# Designing a minibinder for ribosomal protein uL11

The surface this binder covers on bacterial large ribosomal subunit protein uL11 has two main parts. One is a set of strands where arginines lie among aliphatic side chains, and the other is a group of helices and loops mixing hydrophobic, small polar and charged residues.

Target sequence: MAKHIIAVRRLILNAGKATPAYPVGPILGTYGINLGIFVKDYNAQTAALAGYEVPVEVTIYTDRSFTMRVLQPTVASLLRHAAGIKKGASEPGRQKAGRITREQLRHIAERKMAEFSVIDLAGAEKVVAGTASSMGIEITN

Starting binder, a helical design of 75 residues: SDDDDNAQLEFIYDFVVELYGAPKDPEAVEALKRAYIKRGLLSAEQAEALVRLVYEMKERGIDPNEILEALARLQ

The two are predicted to dock like this:
Amino acid sequence: MAKHIIAVRRLILNAGKATPAYPVGPILGTYGINLGIFVKDYNAQTAALAGYEVPVEVTIYTDRSFTMRVLQPTVASLLRHAAGIKKGASEPGRQKAGRITREQLRHIAERKMAEFSVIDLAGAEKVVAGTASSMGIEITN
Amino acid sequence: SDDDDNAQLEFIYDFVVELYGAPKDPEAVEALKRAYIKRGLLSAEQAEALVRLVYEMKERGIDPNEILEALARLQ
Repeated sequence: MAKHIIAVRRLILNAGKATPAYPVGPILGTYGINLGIFVKDYNAQTAALAGYEVPVEVTIYTDRSFTMRVLQPTVASLLRHAAGIKKGASEPGRQKAGRITREQLRHIAERKMAEFSVIDLAGAEKVVAGTASSMGIEITN
Repeated sequence: SDDDDNAQLEFIYDFVVELYGAPKDPEAVEALKRAYIKRGLLSAEQAEALVRLVYEMKERGIDPNEILEALARLQ
């Protein structure tokens, strides 16, 4: 037994664009980890996901080392990208000119289900569909 | 191992991340709650409390990173 976990934190960051500023600095800086190494590693692992919001789980140890586990993009982020919606335009209940197909919706659901083995496909599809509706995204056949 | 002590927190984080992205749409919220409750990962009481907390904080303009940090401090 070499080291113990002192914290597990979850952050949502813009893929490929993490910096030591908020939220990284204020949340992770208190543990004394090397923020430069963290942001470089996160950005390297998420480079192919540019344009998405990608959560990361950070496990911090007593020796101030850390590990990270990069997760799948959020459902909302996957939907915005598939529908071509700009991030700052969402208003609940307002219709937008965004559309996805049923096949795209199922693909997003399958992607999230694979990461979160706790949700069956039918449930995952309902979550994605409800989120799309709330964002003003039309689902087409 | 010591890593197993944090498994519940990971499920709470997963639930909150997706809940924040699914605005107050009852169908999406119910589906998410059912998935976590059915598998015994959250109690019905925990899921309802998390829904209330997330939406209260979201209505106050608190971003998801602040919500996740607040939850981390409660353990």

All structures and outcomes here are computed predictions, and none comes from an assay. Each candidate is made from the best design so far, called the reference, and compared with it.

## V17W/A22H/P64F

Problem: Binder Val17 and Pro64 rest against target Ile12, while binder Ala22 grazes target Thr131. What happens when all three become aromatic?

Solution: The candidate underperforms badly in silico and has no reliable pose. The rings may crowd the interface, but no single substitution can be blamed.

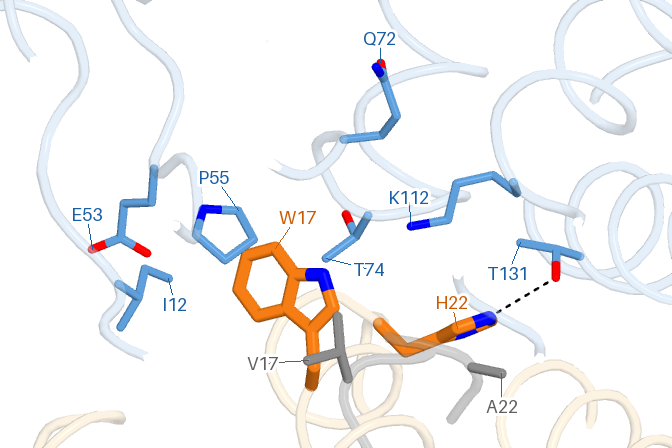
V17W and A22H, with old side chains in gray, new ones in orange and target residues, including Ile12 and Thr131, in blue. The close-ups each come from a single predicted structure, whose polar contacts are dashed; a bond that most other predictions lack is treated as absent in the text.

## E10Q

Problem: Glu10, on binder helix 1, lies near the like charge of target Glu57. How does neutral glutamine compare?

Solution: Predicted affinity is essentially unchanged, so Glu10 stays. Gln10 hydrogen-bonds to target Arg10 and Glu57, but binder Tyr13 and Asp14 lose their packing against target Val8 and Phe116, respectively. The gains and losses may cancel.

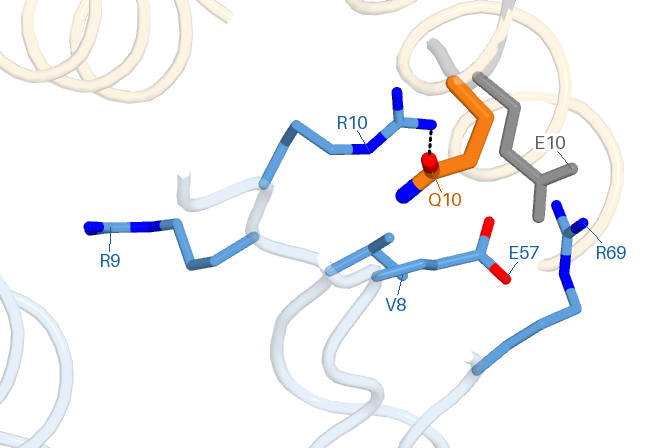
E10Q beside target Arg10, Glu57 and Arg69.

## E69D

Problem: Glu69, on binder helix 4, forms a salt bridge with target Arg9 and touches target Ile27. Does shortening it by one carbon matter?

Solution: The substitution is expected to enhance affinity, and this candidate becomes the reference. Asp69 keeps both interactions, while binder Asp14 loses contact with target Phe116. The contacts do not explain the gain, though a shorter side chain may give up less freedom on forming the bridge.

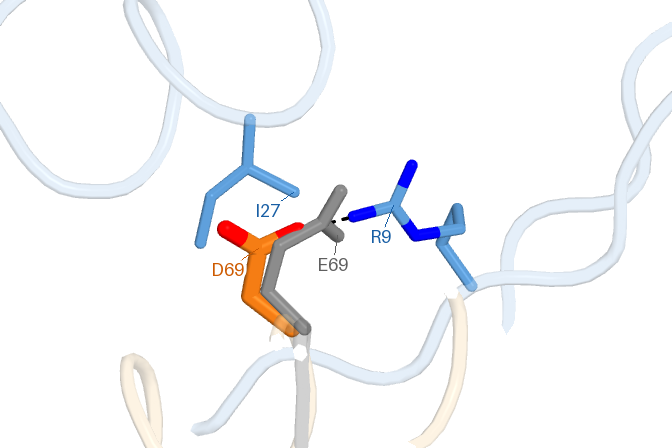
E69D with target Arg9 and Ile27.

## G21E

Problem: Gly21, at the end of binder helix 1, only brushes target Thr131 and Ser134. What does glutamate do here?

Solution: It underperforms in silico. Glu21 reaches target Thr74 and Ala76 and hydrogen-bonds to Thr74, Thr131 and the backbone of Val75 and Ala76. Those bonds may not repay the cost of stripping water from a carboxylate, or the helix end may favor glycine's flexibility.

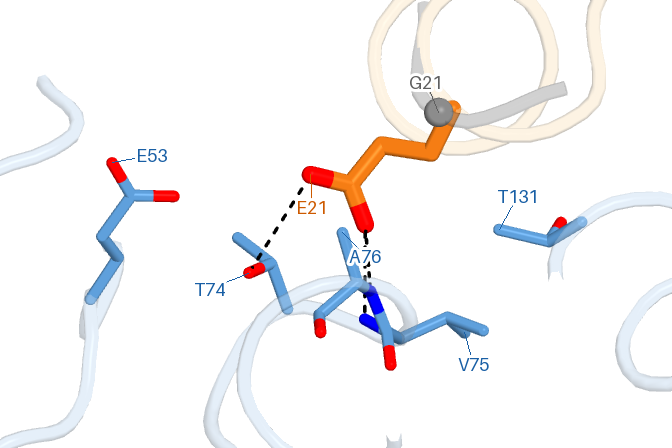
G21E among target Thr74, Val75, Ala76 and Thr131.

## Y36Q

Problem: Tyr36, on binder helix 2, leans on target Val118. What follows from exchanging its ring for an amide?

Solution: The exchange is expected to reduce affinity. Gln36 makes no lasting target contact, suggesting that the ring supplies useful hydrophobic cover. Elsewhere, contacts appear with target Ser117 and Val75, but binder Asn6 and Tyr13 stop packing against target Val8.

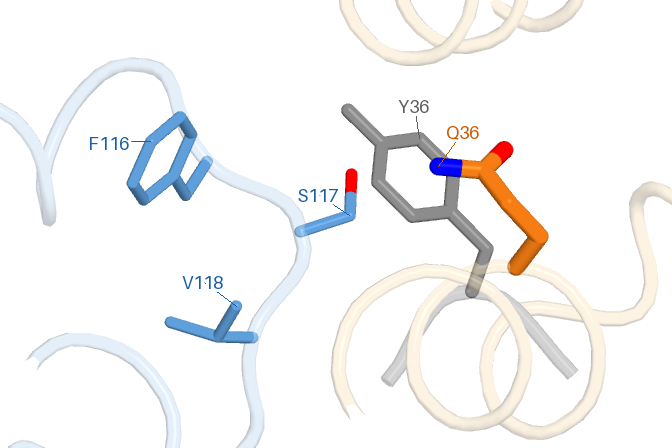
Y36Q near target Phe116, Ser117 and Val118.

## G21E/M57F/D69E

Problem: How does the binder fare with Glu21, a phenylalanine in helix 3 and glutamate restored at position 69?

Solution: It underperforms by a wide margin in silico. Glu21 again meets target Thr74 and Val75, and Phe57, like the methionine, has no stable target contact. Binder positions 69 and 18 lose their salt bridges to target Arg9 and Lys112, respectively. Both new glutamates are individually disfavored, so their costs may add up; the part played by Phe57 is unknown.

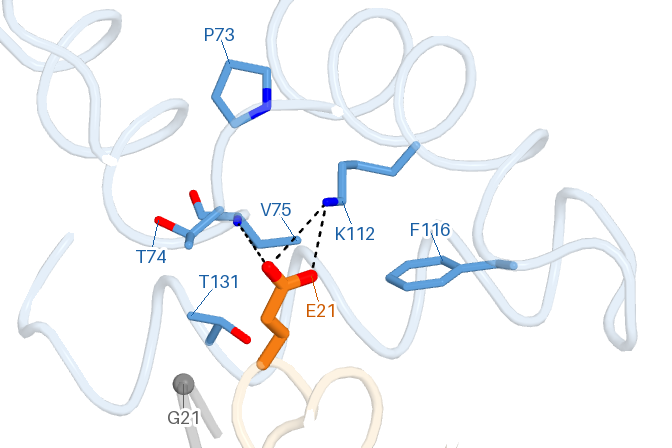
G21E with target Thr74, Val75, Lys112 and Thr131.

## N6V/Y13D/L41K

Problem: Binder Asn6 touches target Val8, binder Tyr13 lies along target Val8, Arg9 and Arg10, and binder Leu41 meets target Val118 from a loop. What do valine, aspartate and lysine do in their places?

Solution: Together they are expected to reduce affinity sharply. No dependable pose emerges. Trading two largely nonpolar contacts for charges is a plausible cause, but this candidate cannot separate the substitutions.

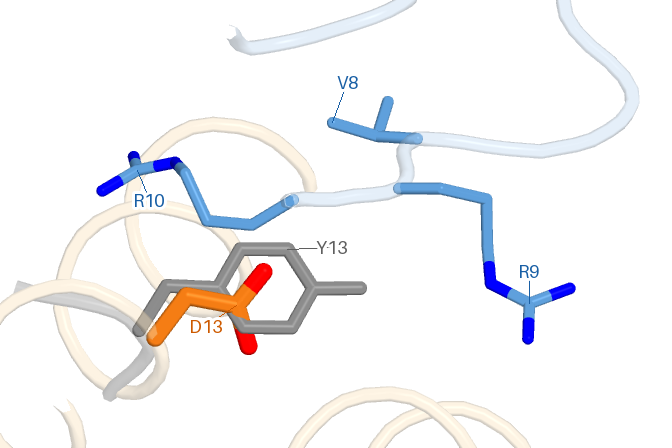
Y13D laid onto the reference pose, beside target Val8, Arg9 and Arg10.

## V17T/L32N/A35R

Problem: Binder Val17 contacts target Ile12, while Leu32 and Ala35 on binder helix 2 cover target Val127, Val118 and Ile119. How do more polar side chains compare?

Solution: This candidate falls far behind in silico and cannot be placed with confidence. All those target partners are aliphatic, so polar groups probably lose water there without finding replacement hydrogen bonds.

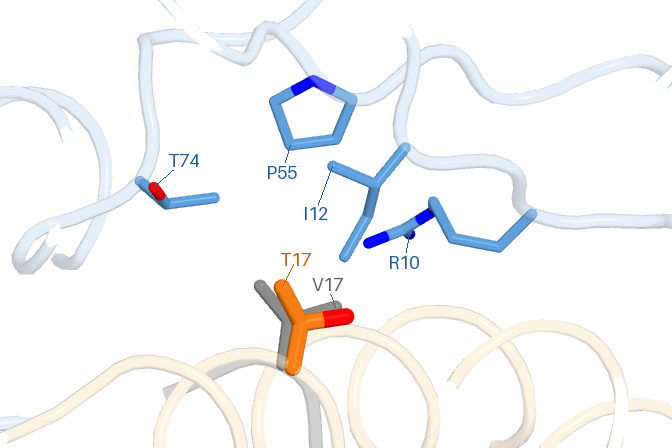
V17T laid onto the reference pose, near target Ile12, Pro55 and Thr74.

## E18L/D25W/N65D

Problem: Binder Glu18 pairs with target Lys112, binder Asp25 sits against target Gly130, and binder Asn65 hydrogen-bonds to the backbone of target Ile12. What if all three change?

Solution: A large reduction in affinity is expected, and the pose becomes uncertain. Leucine cannot form the salt bridge, tryptophan needs more room, and aspartate lacks asparagine's hydrogen-bond donor. Any of these could contribute.

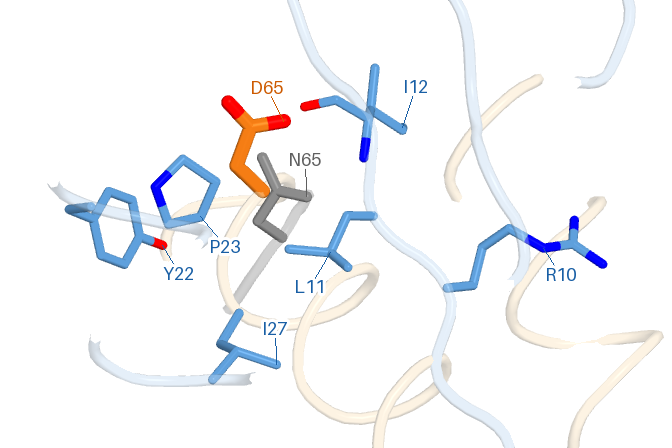
N65D laid onto the reference pose, with target Ile12, Tyr22 and Pro23.

## D2E/N6V/I62K

Problem: What comes of lengthening Asp2 and making position 6 hydrophobic in binder helix 1, while placing lysine in the loop before helix 4?

Solution: The candidate outperforms the reference in silico and replaces it. Glu2 gains a hydrogen bond to the backbone of target Ile5, Val6 takes over the contact with target Val8, and position 62 still has no steady target partner. Binder Glu18 also gains a bond to the backbone of target Val75. Longer reach and a better nonpolar match may both help, but the credit belongs to the set.

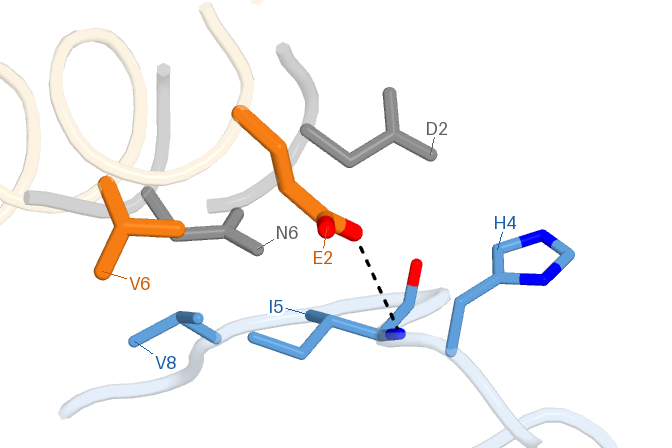
N6V and D2E beside target His4, Ile5 and Val8.

## Y13D

Problem: What does replacing binder Tyr13 with aspartate do on its own, next to target Arg9 and Arg10?

Solution: It is expected to reduce affinity greatly. Tyrosine spans target Val8, Arg9 and Arg10 and hydrogen-bonds to the Val8 backbone, whereas Asp13 touches only Arg10. Binder Val6 also loses target Val8. Broad packing seems to matter more here than opposite charge, and this substitution could account for much of the N6V/Y13D/L41K result.

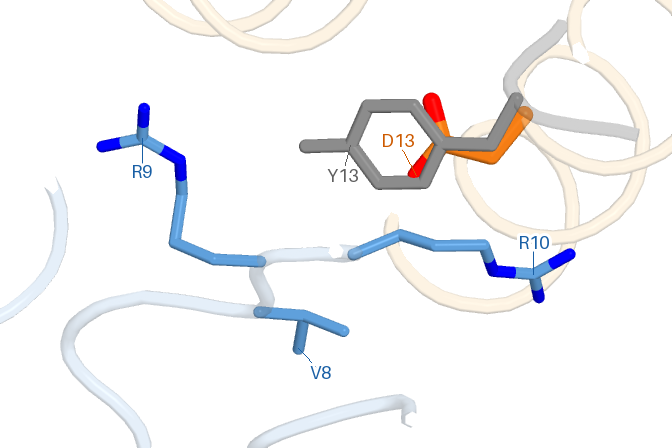
Y13D with target Val8, Arg9 and Arg10.

## V6D

Problem: Binder Val6 faces target Val8. How does aspartate, similar in size, perform there?

Solution: It underperforms in silico. Asp6 still touches target Val8, and binder Ala31 gains contact with target Lys126. The likely difference is chemical, since a charge is a poorer neighbor for an aliphatic side chain than valine is.

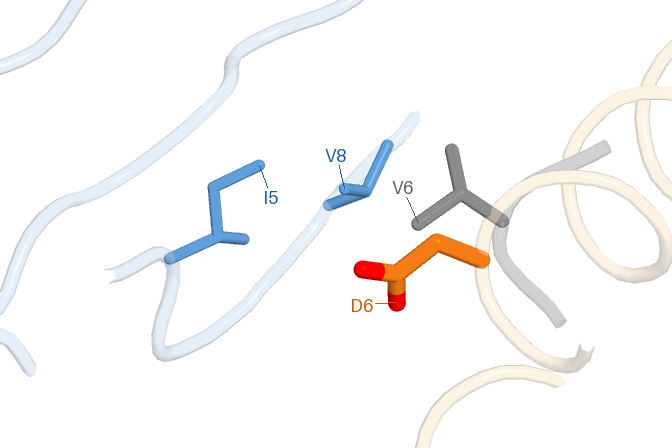
V6D near target Ile5 and Val8.

## Y13D/E18N/G21E

Problem: What happens when binder helix 1 gains acids at positions 13 and 21 and loses one at 18?

Solution: Predicted affinity drops steeply. The pose shifts, and Asp13 forms a salt bridge with target Arg9 and a hydrogen bond to the Arg10 backbone. Asn18 keeps target Phe116 but loses Lys112 and Val75, while binder Glu21 lodges against target Thr74 and Val75. Packing against target Tyr22, Gly130 and Thr131 is lost elsewhere. The new contacts apparently cannot make up for the old.

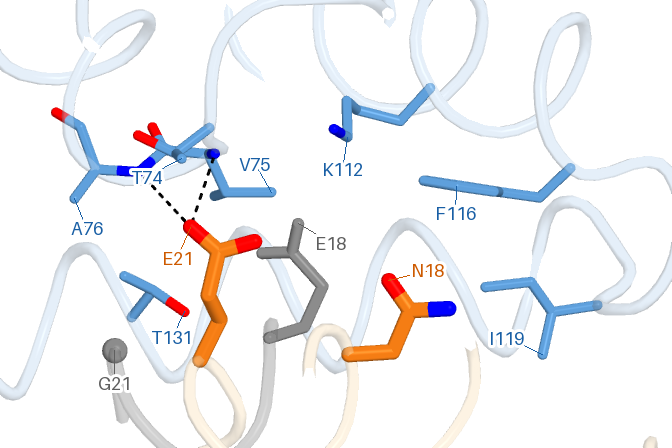
G21E and E18N among target Thr74, Val75, Lys112 and Phe116.

## D4E

Problem: Does lengthening Asp4, near the start of binder helix 1, make a difference?

Solution: The candidate performs about as well as the reference in silico and is not adopted. Neither acid holds a contact with the target, which probably explains the tie.

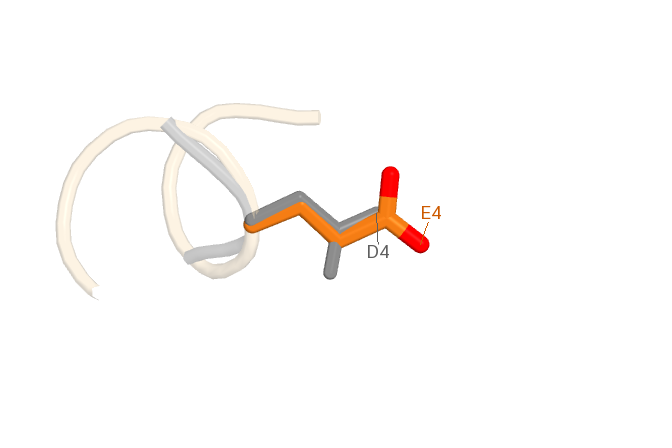
D4E, with no target residue close enough to be drawn.

## A35G

Problem: Ala35, on binder helix 2, now only skims target Val118. What does removing its methyl group do?

Solution: Expected affinity hardly changes, and alanine stays. Gly35 makes a similarly faint contact with target Ile119, so the methyl group seems to contribute little.

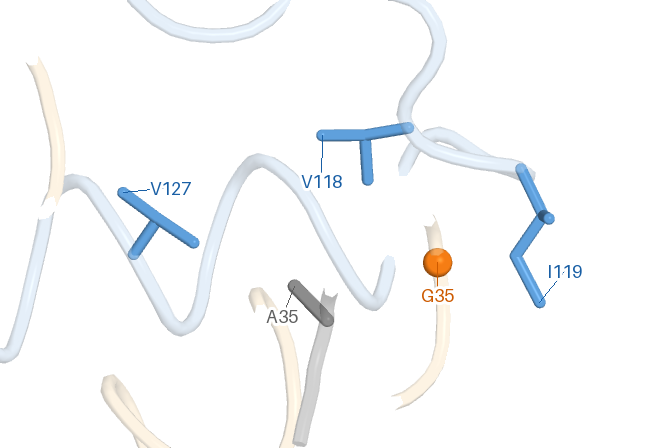
A35G near target Val118, Ile119 and Val127.

## Y13F/L19V/A35Q

Problem: How does the binder respond when Tyr13 loses its hydroxyl, Leu19 in the same helix shrinks, and Ala35 becomes glutamine?

Solution: It underperforms heavily in silico. Phe13 keeps target Arg10 but loses the packing against Val8 and Arg9 and the backbone hydrogen bond. Gln35 reaches target Ile119, and binder Lys38 gains a salt bridge with target Asp120. Position 19 has no steady target contact either way, though valine could weaken the helix. The missing hydroxyl is a plausible cause, but it is not tested alone.

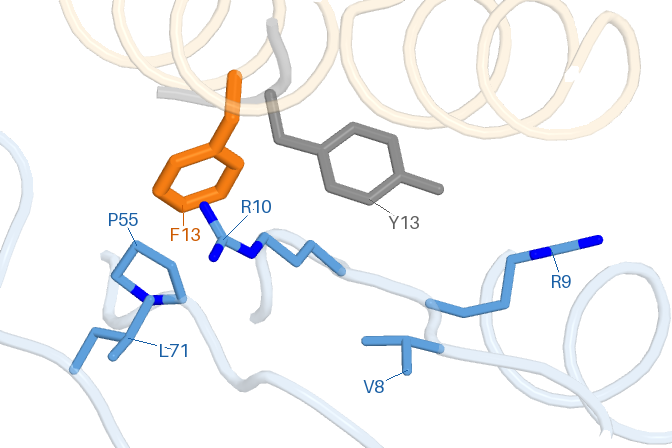
Y13F beside target Val8, Arg9 and Arg10.

## The resulting design

The best design carries D2E/N6V/I62K/E69D and far outperforms the starting binder in silico, with a confidently predicted interface.

Final sequence: SEDDDVAQLEFIYDFVVELYGAPKDPEAVEALKRAYIKRGLLSAEQAEALVRLVYEMKERGKDPNEILDALARLQ

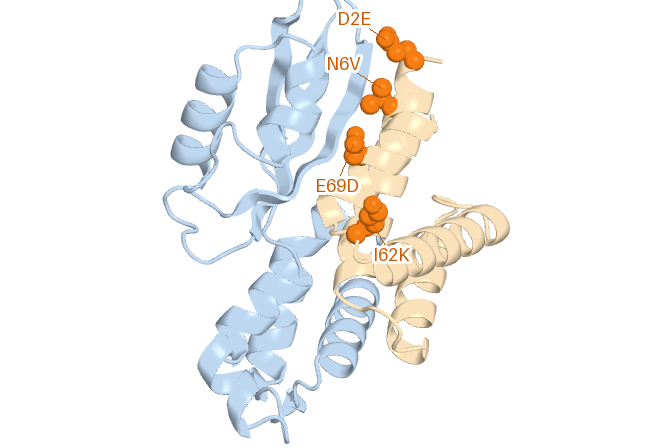
The whole final complex, with the target in pale blue, the binder in pale orange and side chains that differ from the start as orange spheres.

## What this target wants from a binder

Along the target's strand, the predictions favor tyrosine at binder position 13, covering target Val8 to Arg10 and bonding to the backbone. They prefer valine over aspartate at binder position 6, and aspartate over glutamate at 69, opposite target Arg9. Binder Glu2 and Lys62 are supported only as part of a set.

Across the rest of the site, the favored model places binder Val17, Pro64 and Leu68 around target Ile12, and binder Leu32 against target Val127. Binder Asp14 and Glu18 pair with target Arg10 and Lys112, while binder Asn65 and Arg39 bond to the target backbone. None of these is varied alone, so their individual importance is inferred. Single substitutions do favor keeping binder Gly21 over glutamate and Tyr36 over glutamine.

The predictions argue against acids at binder positions 6, 13 and 21, against several bulky rings added together at close contacts, and against polar replacements facing the target's aliphatic patches. Extra hydrogen bonds alone are no assurance of higher predicted affinity.